Mutating a nanobody against a stress-response A/B barrel protein

The target is a stress-response A/B barrel domain-containing protein from Amycolatopsis jiangsuensis: MFRHVFLLTVQPSASPAEIERLITELRALPERISEIRRYEVVPDAGFQDGNAALMLIADFDSFGDYETYRDHPEHLGLIAECVKPISAGFSRLQFHLDDERPQLP

The starting nanobody, numbered sequentially along its chain, is: QVQLQESGGGLVQAGGSLRLSCAASAAIFSKYFMGWYRQAPGKERAAAAAASPGGSYYAADSVKGRFTISRDNAKNTVYLQMNSLKPEDTAVYYCAAFDIESLDEDYWGQGTQVTVSS

Predicted starting complex, target first:
Amino acid sequence: MFRHVFLLTVQPSASPAEIERLITELRALPERISEIRRYEVVPDAGFQDGNAALMLIADFDSFGDYETYRDHPEHLGLIAECVKPISAGFSRLQFHLDDERPQLP
Amino acid sequence: QVQLQESGGGLVQAGGSLRLSCAASAAIFSKYFMGWYRQAPGKERAAAAAASPGGSYYAADSVKGRFTISRDNAKNTVYLQMNSLKPEDTAVYYCAAFDIESLDEDYWGQGTQVTVSS
């Protein structure tokens, strides 16, 4: 299982409505892209200045399935319409999941 | 300074066609998603169409079936073929390149005016 984590920072001019639309459209992608195994979009709680506006956690069977998602026409359209107008930057963190990972108490 | 250069805009009657061109460097063209945004008078800039280096493409619902985006790898150029133009397509059209695999900046052209008269 391949996990992709994405944090988006938005421009100061981004409206709450634009951010909410982006979250709504992101949450709809799993219905259109079959390679997505898990897709969680979490808005920032709003307690501190300087936080990212949202986090995305997405799971795929492989890096190859992530690449299919990344290049998918529905994802491309969402990036072009909803992300690029309000984006100020992003961070990515990607790793493999396995069941042998130590559990915390 | 100028990383993307648009051309092909102009005045056209409703129902007509135009072809916009956007030339890029080989480095930008081979790596970046490229597309067209438009800004109509009094409106915010909105996506019209985009294409990936891998051959995926997107067109907004408002232009789907009328606009076609294509890539010419030999000339490092992206085209927007605009058919069945309507007065509401009147806008400044901007070429854009964005990289979803790195932290590099997005690139924007200076824009080309498209005016569709009734």
């Amino acid at each position: 299982m391949f996990r992709h984590v994405f944090l988006l920072t938005v421009q100061p001019s981004a409206s709450p409505a634009e951010i909410e639309r982006l979250i709504t459209e992101l949450r709809a992608l799993p219905e259109r892209i079959s390679e997505i195994r898990r897709y969680e979009v979490v808005p920032d709680a709003g307690f501190q200045d300087g936080n990212a506006a949202l986090m995305l956690i997405a799971d795929f069977d492989s890096f190859g399935d992530y690449e299919t998602y990344r290049d998918h026409p529905e994802h491309l359209g969402l990036i072009a319409e909803c992300v690029k107008p309000i984006s100020a930057g992003f961070s990515r963190l990607q790793f493999h999941l396995d069941d042998e990972r130590p559990q915390l108490p | 300074q100028v990383q993307l250069q648009e051309s092909g805009g102009g005045l056209v009657q409703a129902g007509g066609s135009l072809r916009l061109s956007c030339a890029a460097s080989a480095a930008i063209f081979s790596k970046y998603f490229m597309g067209w945004y438009r800004q109509a008078p009094g409106k915010e800039r909105a996506a019209a169409a985009a294409a990936s280096p891998g051959g995926s493409y997107y067109a907004a619902d408002s232009v789907k079936g009328r606009f076609t985006i294509s890539r010419d790898n030999a000339k490092n150029t992206v085209y927007l073929q605009m058919n069945s133009l309507k007065p509401e397509d009147t806008a400044v059209y901007y070429c854009a390149a964005f990289d979803i695999e790195s932290l590099d900046e997005d690139y924007w052209g200076q824009g080309t005016q498209v005016t569709v008269s009734s």

All structures and binding outcomes here are computer predictions, not measurements.

What does Ser56→Ile do in the nanobody's CDR2 loop? The serine hydrogen-bonds to the backbone of the target's Asp71 and rests against its Pro73. The mutation is expected to hurt, so the starting sequence remains the working design. Isoleucine touches both target residues but has no hydroxyl, and the missing hydrogen bond is the likely cost.

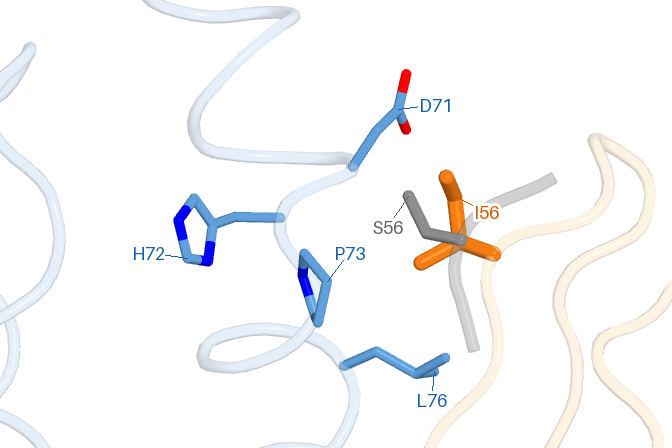
Ser56→Ile near target Asp71, Pro73 and Leu76, with the old side chain gray, the new one orange and target residues blue. The close-ups each come from a single predicted structure, whose polar contacts are dashed; the description keeps to bonds found in a majority of the models.

What about Ser56→Asp together with Tyr58→Asp? Also in CDR2, Tyr58 lies across the target's helical Leu76, Gly77 and Glu81, hydrogen-bonding to the last. The calculation strongly disfavors this mutant. It has no reliable placement on the target, so its contacts cannot be read. Putting negative charges near target Asp71 and Glu81 while removing an aromatic ring is a plausible cause.

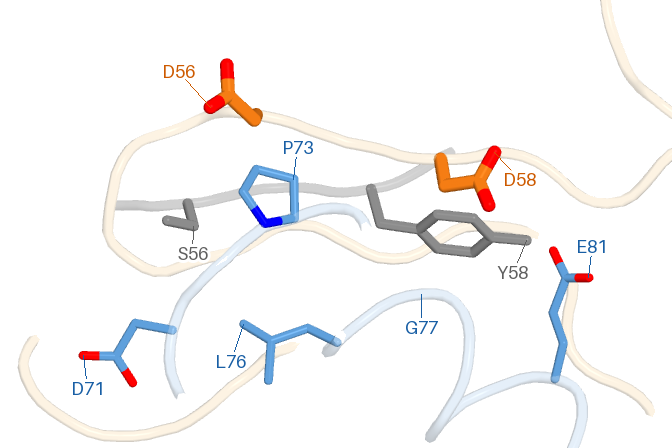
Tyr58→Asp and Ser56→Asp near target Asp71, Leu76 and Glu81.

How does Phe33→Ile fare in CDR1, where the phenylalanine leans on the target's Leu76? The modelled interface improves, and this mutant becomes the working design. Isoleucine keeps the Leu76 contact, and the nanobody's Tyr58 now also reaches target Ala80. A smaller hydrophobic side chain may let the neighboring surface settle closer to the helix.

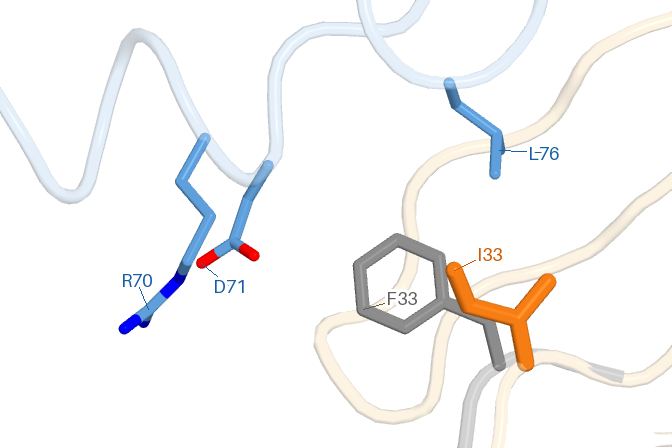
Phe33→Ile with target Arg70, Asp71 and Leu76.

What happens when Ala51→Pro, Ile100→Phe and Asp106→Tyr are combined? Ala51 in CDR2 only grazes the target's Leu76. In CDR3, Ile100 sits against target Arg70 and Ile79, and Asp106 forms a salt bridge with target Lys84. The trio is predicted to destabilize the complex severely and is dropped. No trustworthy arrangement emerges. Proline could distort CDR2, and tyrosine cannot make the salt bridge, but the blame cannot be apportioned.

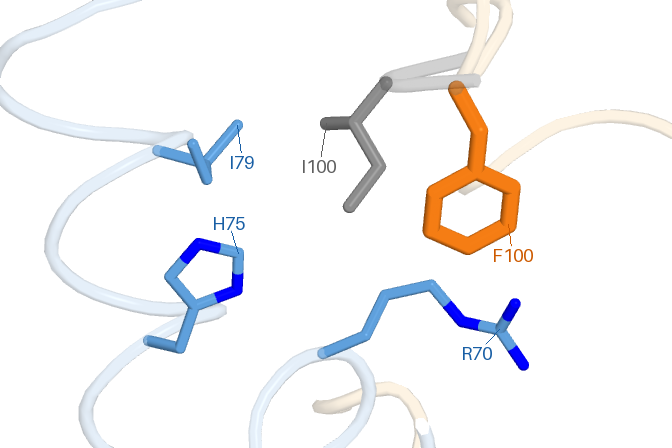
Ile100→Phe, overlaid on the earlier design's pose, near target Arg70, His75 and Ile79.

How do Ser56→Leu and Ile100→Trp behave as a pair? They replace the serine bonded to the target's Asp71 backbone and the isoleucine beside its Arg70 and Ile79. The modelled interface deteriorates, and neither is kept. Tryptophan retains the isoleucine's partners and adds target His75, while leucine touches Asp71 without a hydrogen bond. That echoes Ser56→Ile, although the tryptophan could also contribute.

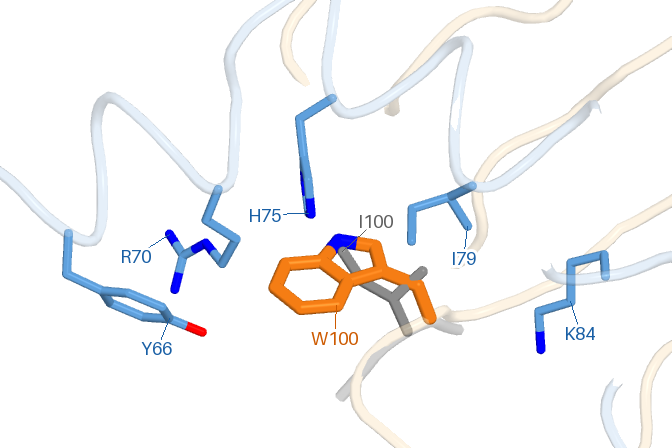
Ile100→Trp among target Arg70, His75 and Ile79.

Does Leu103→Tyr matter? In the working design, this CDR3 leucine contacts the target's Gly89 and the strand residue Phe90. The prediction is essentially unchanged, so leucine stays. Tyrosine holds on to Phe90 and swaps Gly89 for Ser91, apparently an even trade.

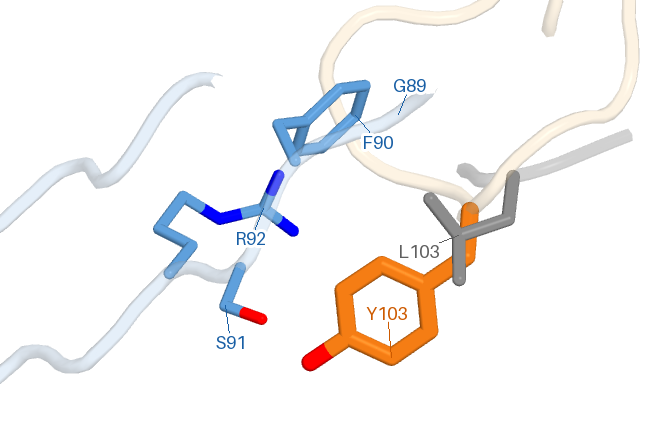
Leu103→Tyr beside target Gly89, Phe90, Ser91 and Arg92.

What comes of Ile33→Leu, Ser52→Thr and Ser102→Val together? Ile33 presses on the target's Leu76, which Ser52 in CDR2 merely brushes, and Ser102 in CDR3 lightly touches target Phe90. The set is expected to hurt and is discarded. Thr52 gains a firmer contact with Leu76, but Leu33 nearly loses it, and Val102 only skims Phe90 and Arg92. The nanobody's Ala47, Ala50 and Ser56 also lose packing against target Glu81, Leu76 and Pro73 respectively, though Ser56 gains some against Asp71. The fit around Leu76 seems sensitive to side-chain shape.

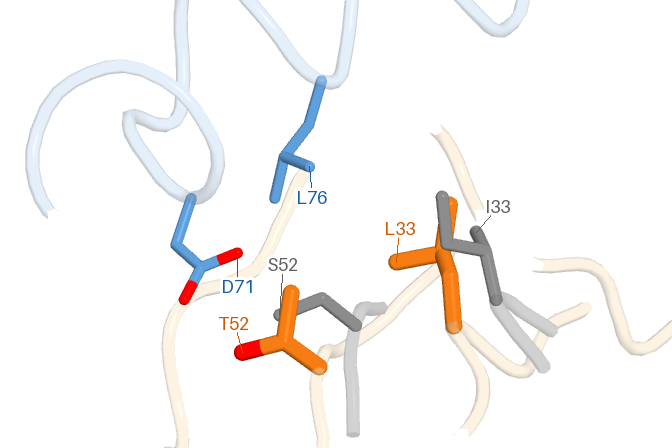
Ser52→Thr and Ile33→Leu near target Asp71 and Leu76.

What does Tyr58→Glu do alone? The tyrosine now covers the target's Leu76, Gly77, Ala80 and Glu81, with a hydrogen bond to Glu81. The calculation disfavors the mutation, so tyrosine stays. Glutamate finds no lasting partner, and CDR2 rearranges its contacts: Ser52 takes up a hydrogen bond to target Asp71 as Ser56 loses its own. As with aspartate here, an acid probably makes a poor cover for a largely nonpolar patch that ends in a glutamate.

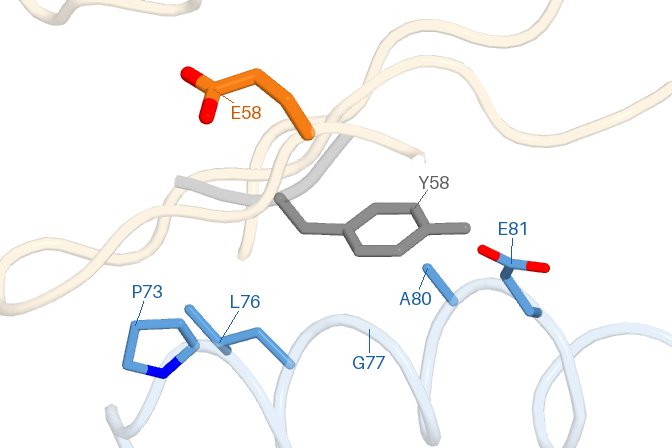
Tyr58→Glu over target Leu76, Gly77, Ala80 and Glu81.

And Tyr58→Trp with Ile100→Tyr? These replace the ring spanning the target's helix from Leu76 to Glu81 and the isoleucine against its Arg70 and Ile79. The pair is predicted to stabilize the complex, and both join the working design. Trp58 covers the same residues without the Glu81 hydrogen bond, while Tyr100 lies against Arg70 and hydrogen-bonds to its backbone. Elsewhere in the nanobody, Ser52 closes in on target Leu76, Glu44 is no longer near the like-charged target Glu18, and Glu101 loses its salt bridge to Arg70. The broader ring, the new hydrogen bond or both could explain the gain.

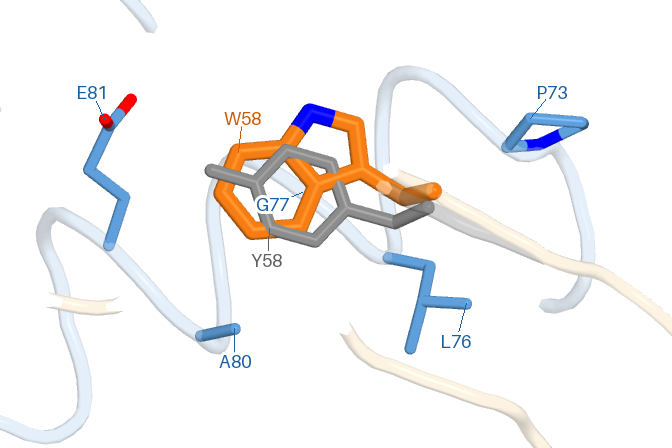
Tyr58→Trp over target Pro73, Leu76, Gly77, Ala80 and Glu81.

How does CDR3 respond to Phe98→Lys and Leu103→Phe? Phe98 rests on the target's Lys84, and Leu103 on its Phe90. The modelled interface deteriorates sharply, and both are left behind. Lys98 contacts target Ile79 instead of Lys84, which the nanobody's Tyr37 now touches, and Phe103 meets Phe90 and Ser91. Since tyrosine was tolerated at 103, suspicion falls on placing a positive charge near Lys84, though that mutation is not tested alone.

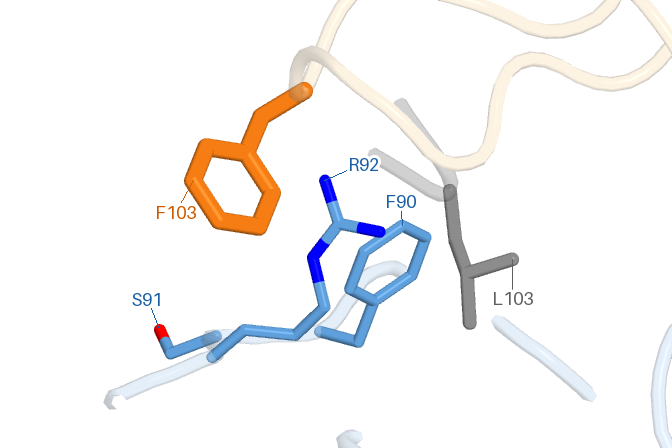
Leu103→Phe near target Phe90, Ser91 and Arg92, with the earlier binder overlaid on the mutant's pose.

What about three neighbors in CDR3, Asp99→Ser, Tyr100→Arg and Glu101→Asn? Asp99 has no consistent target contact, Tyr100 engages the target's Arg70, and Glu101 now forms a salt bridge with its Arg92. The calculation favors this mutant, which becomes the working design. Arg100 lies against Arg70 despite their like charges, makes a salt bridge with target Asp71, and hydrogen-bonds through its backbone to Arg92. Ser99 and Asn101 touch the target only lightly, while Ser102 settles on target Phe90. Shedding acidic side chains may let the loop sit better, and the new salt bridge might contribute.

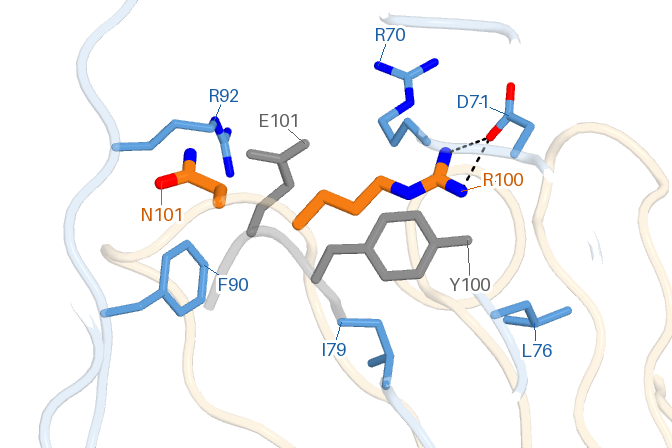
Tyr100→Arg and Glu101→Asn near target Arg70, Asp71, Phe90 and Arg92.

What does reversing one of those, Arg100→Tyr, reveal? The arginine contacts the target's Arg70, Asp71 and Arg92. The calculation finds little difference, and arginine is retained. Tyrosine keeps the Arg70 packing and the backbone bond to Arg92, and replaces the Asp71 salt bridge with a hydrogen bond. A positive charge therefore seems unnecessary here, and the previous gain probably owes more to Ser99, Asn101 or both.

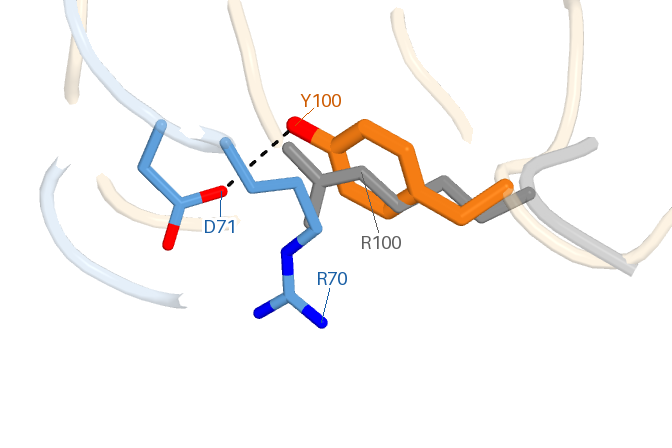
Arg100→Tyr beside target Arg70 and Asp71.

What follows from Ala51→Ile, Ser52→Tyr and Ser102→Trp? Ala51 hardly reaches the target's Leu76, Ser52 sits against it, and Ser102 sits against target Phe90. The combination is expected to hurt badly and is not adopted. The nanobody docks differently, with Trp102 among target Phe6, Ile79, Val83, Lys84 and Phe90, Tyr52 bonded to the Asp71 backbone, and Ile51 without a stable contact. The added bulk may not fit the earlier arrangement, and the tryptophan's extensive contacts do not appear to compensate.

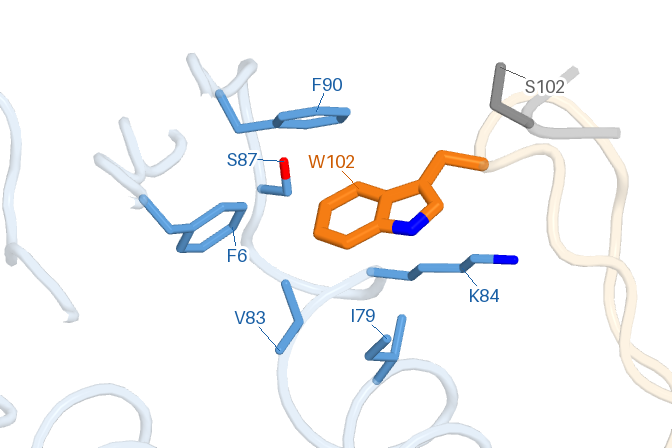
Ser102→Trp among target Phe6, Ile79, Val83, Lys84 and Phe90, with the earlier binder overlaid on the mutant's pose.

What is the effect of Asp106→His, at the residue that forms a salt bridge with the target's Lys84? It is predicted to destabilize the complex, so aspartate stays. Histidine still touches Lys84 but offers no negative charge. The nanobody's Phe98 and Leu103 pick up contacts, while Ser102 slips off target Phe90. Losing the charge pair probably outweighs the extra packing.

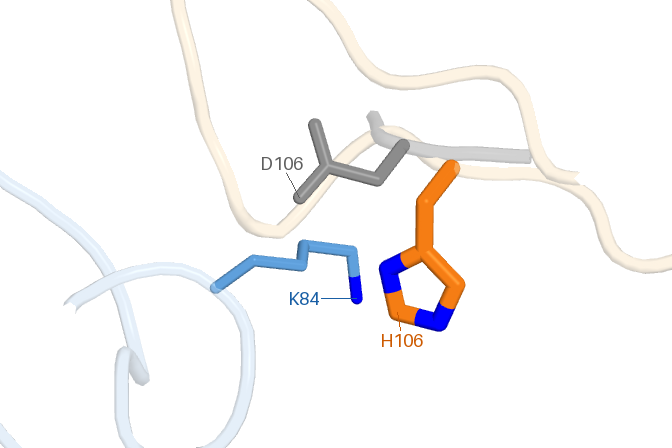
Asp106→His next to target Lys84.

How does Phe98→Leu compare, given that the ring lies against the target's Lys84? The modelled interface is about as good as before, and phenylalanine remains. Leucine keeps that contact, while the nanobody's Ser99 adds a backbone hydrogen bond to Lys84 and Asp106 packs against it. A nonpolar side chain seems sufficient here, aromatic or not.

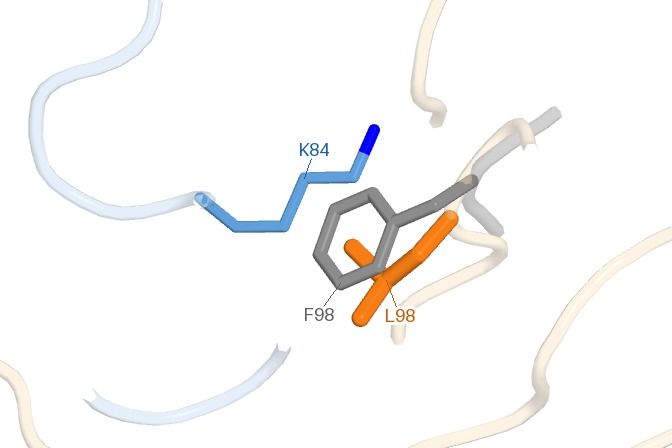
Phe98→Leu next to target Lys84.

What does Ser56→Thr do to the position that hydrogen-bonds to the target's Asp71 backbone? It is expected neither to help nor to hurt appreciably, so serine stays. Threonine preserves the bond and adds packing against target Asp71, Pro73 and Leu76, although the nanobody's Ser52 loses its hold on Leu76. Set beside isoleucine, leucine and aspartate here, this suggests that the hydroxyl is what counts.

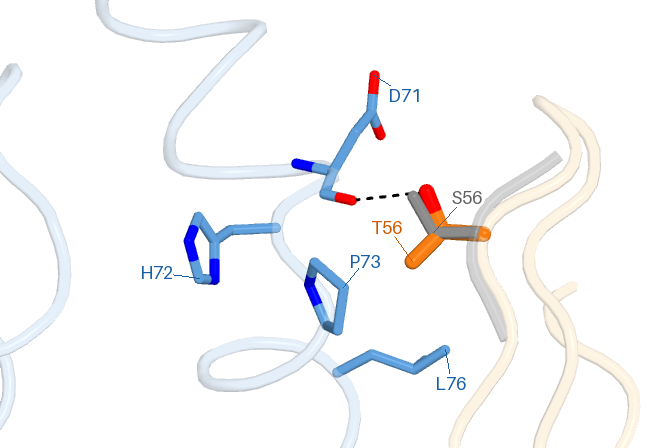
Ser56→Thr near target Asp71, His72, Pro73 and Leu76.

The best design overall carries Phe33→Ile, Tyr58→Trp, Asp99→Ser, Ile100→Arg and Glu101→Asn. The calculation strongly favors it over the start and models its interface with confidence. Its sequence is: QVQLQESGGGLVQAGGSLRLSCAASAAIFSKYIMGWYRQAPGKERAAAAAASPGGSYWAADSVKGRFTISRDNAKNTVYLQMNSLKPEDTAVYYCAAFSRNSLDEDYWGQGTQVTVSS

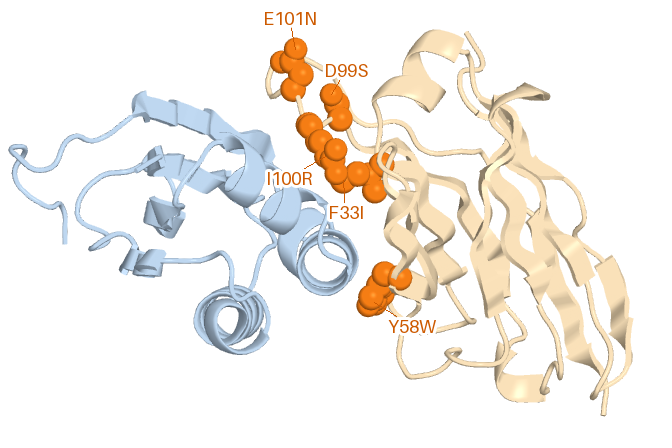
The final complex, with the target pale blue, the nanobody pale orange and side chains that differ from the start as orange spheres.

So what does this target want? The predictions favor close, mostly nonpolar coverage of its helix from Leu76 to Glu81. In the nanobody, that means isoleucine over phenylalanine at 33, a large aromatic ring at 58, and small residues at 50 and 52 against Leu76. The framework's Tyr37 and Ala47, never varied, complete the cover at Ala80 and Glu81.

Around that patch, the predictions favor serine or threonine at nanobody position 56 for the target's Asp71 backbone, and arginine or tyrosine at 100 to lie along Arg70 and reach Asp71. Target Lys84 is best met by aspartate at 106 and phenylalanine or leucine at 98. Near target Phe90, the favored loop has neutral polar residues at 99, 101 and 102, and accepts leucine or tyrosine at 103.

The predictions argue against an acid at 58, losing the hydroxyl at 56 and giving up the salt bridge at 106. Lysine at 98, proline at 51 and added bulk at 51, 52 and 102 also look risky, although they appear only in combined mutants.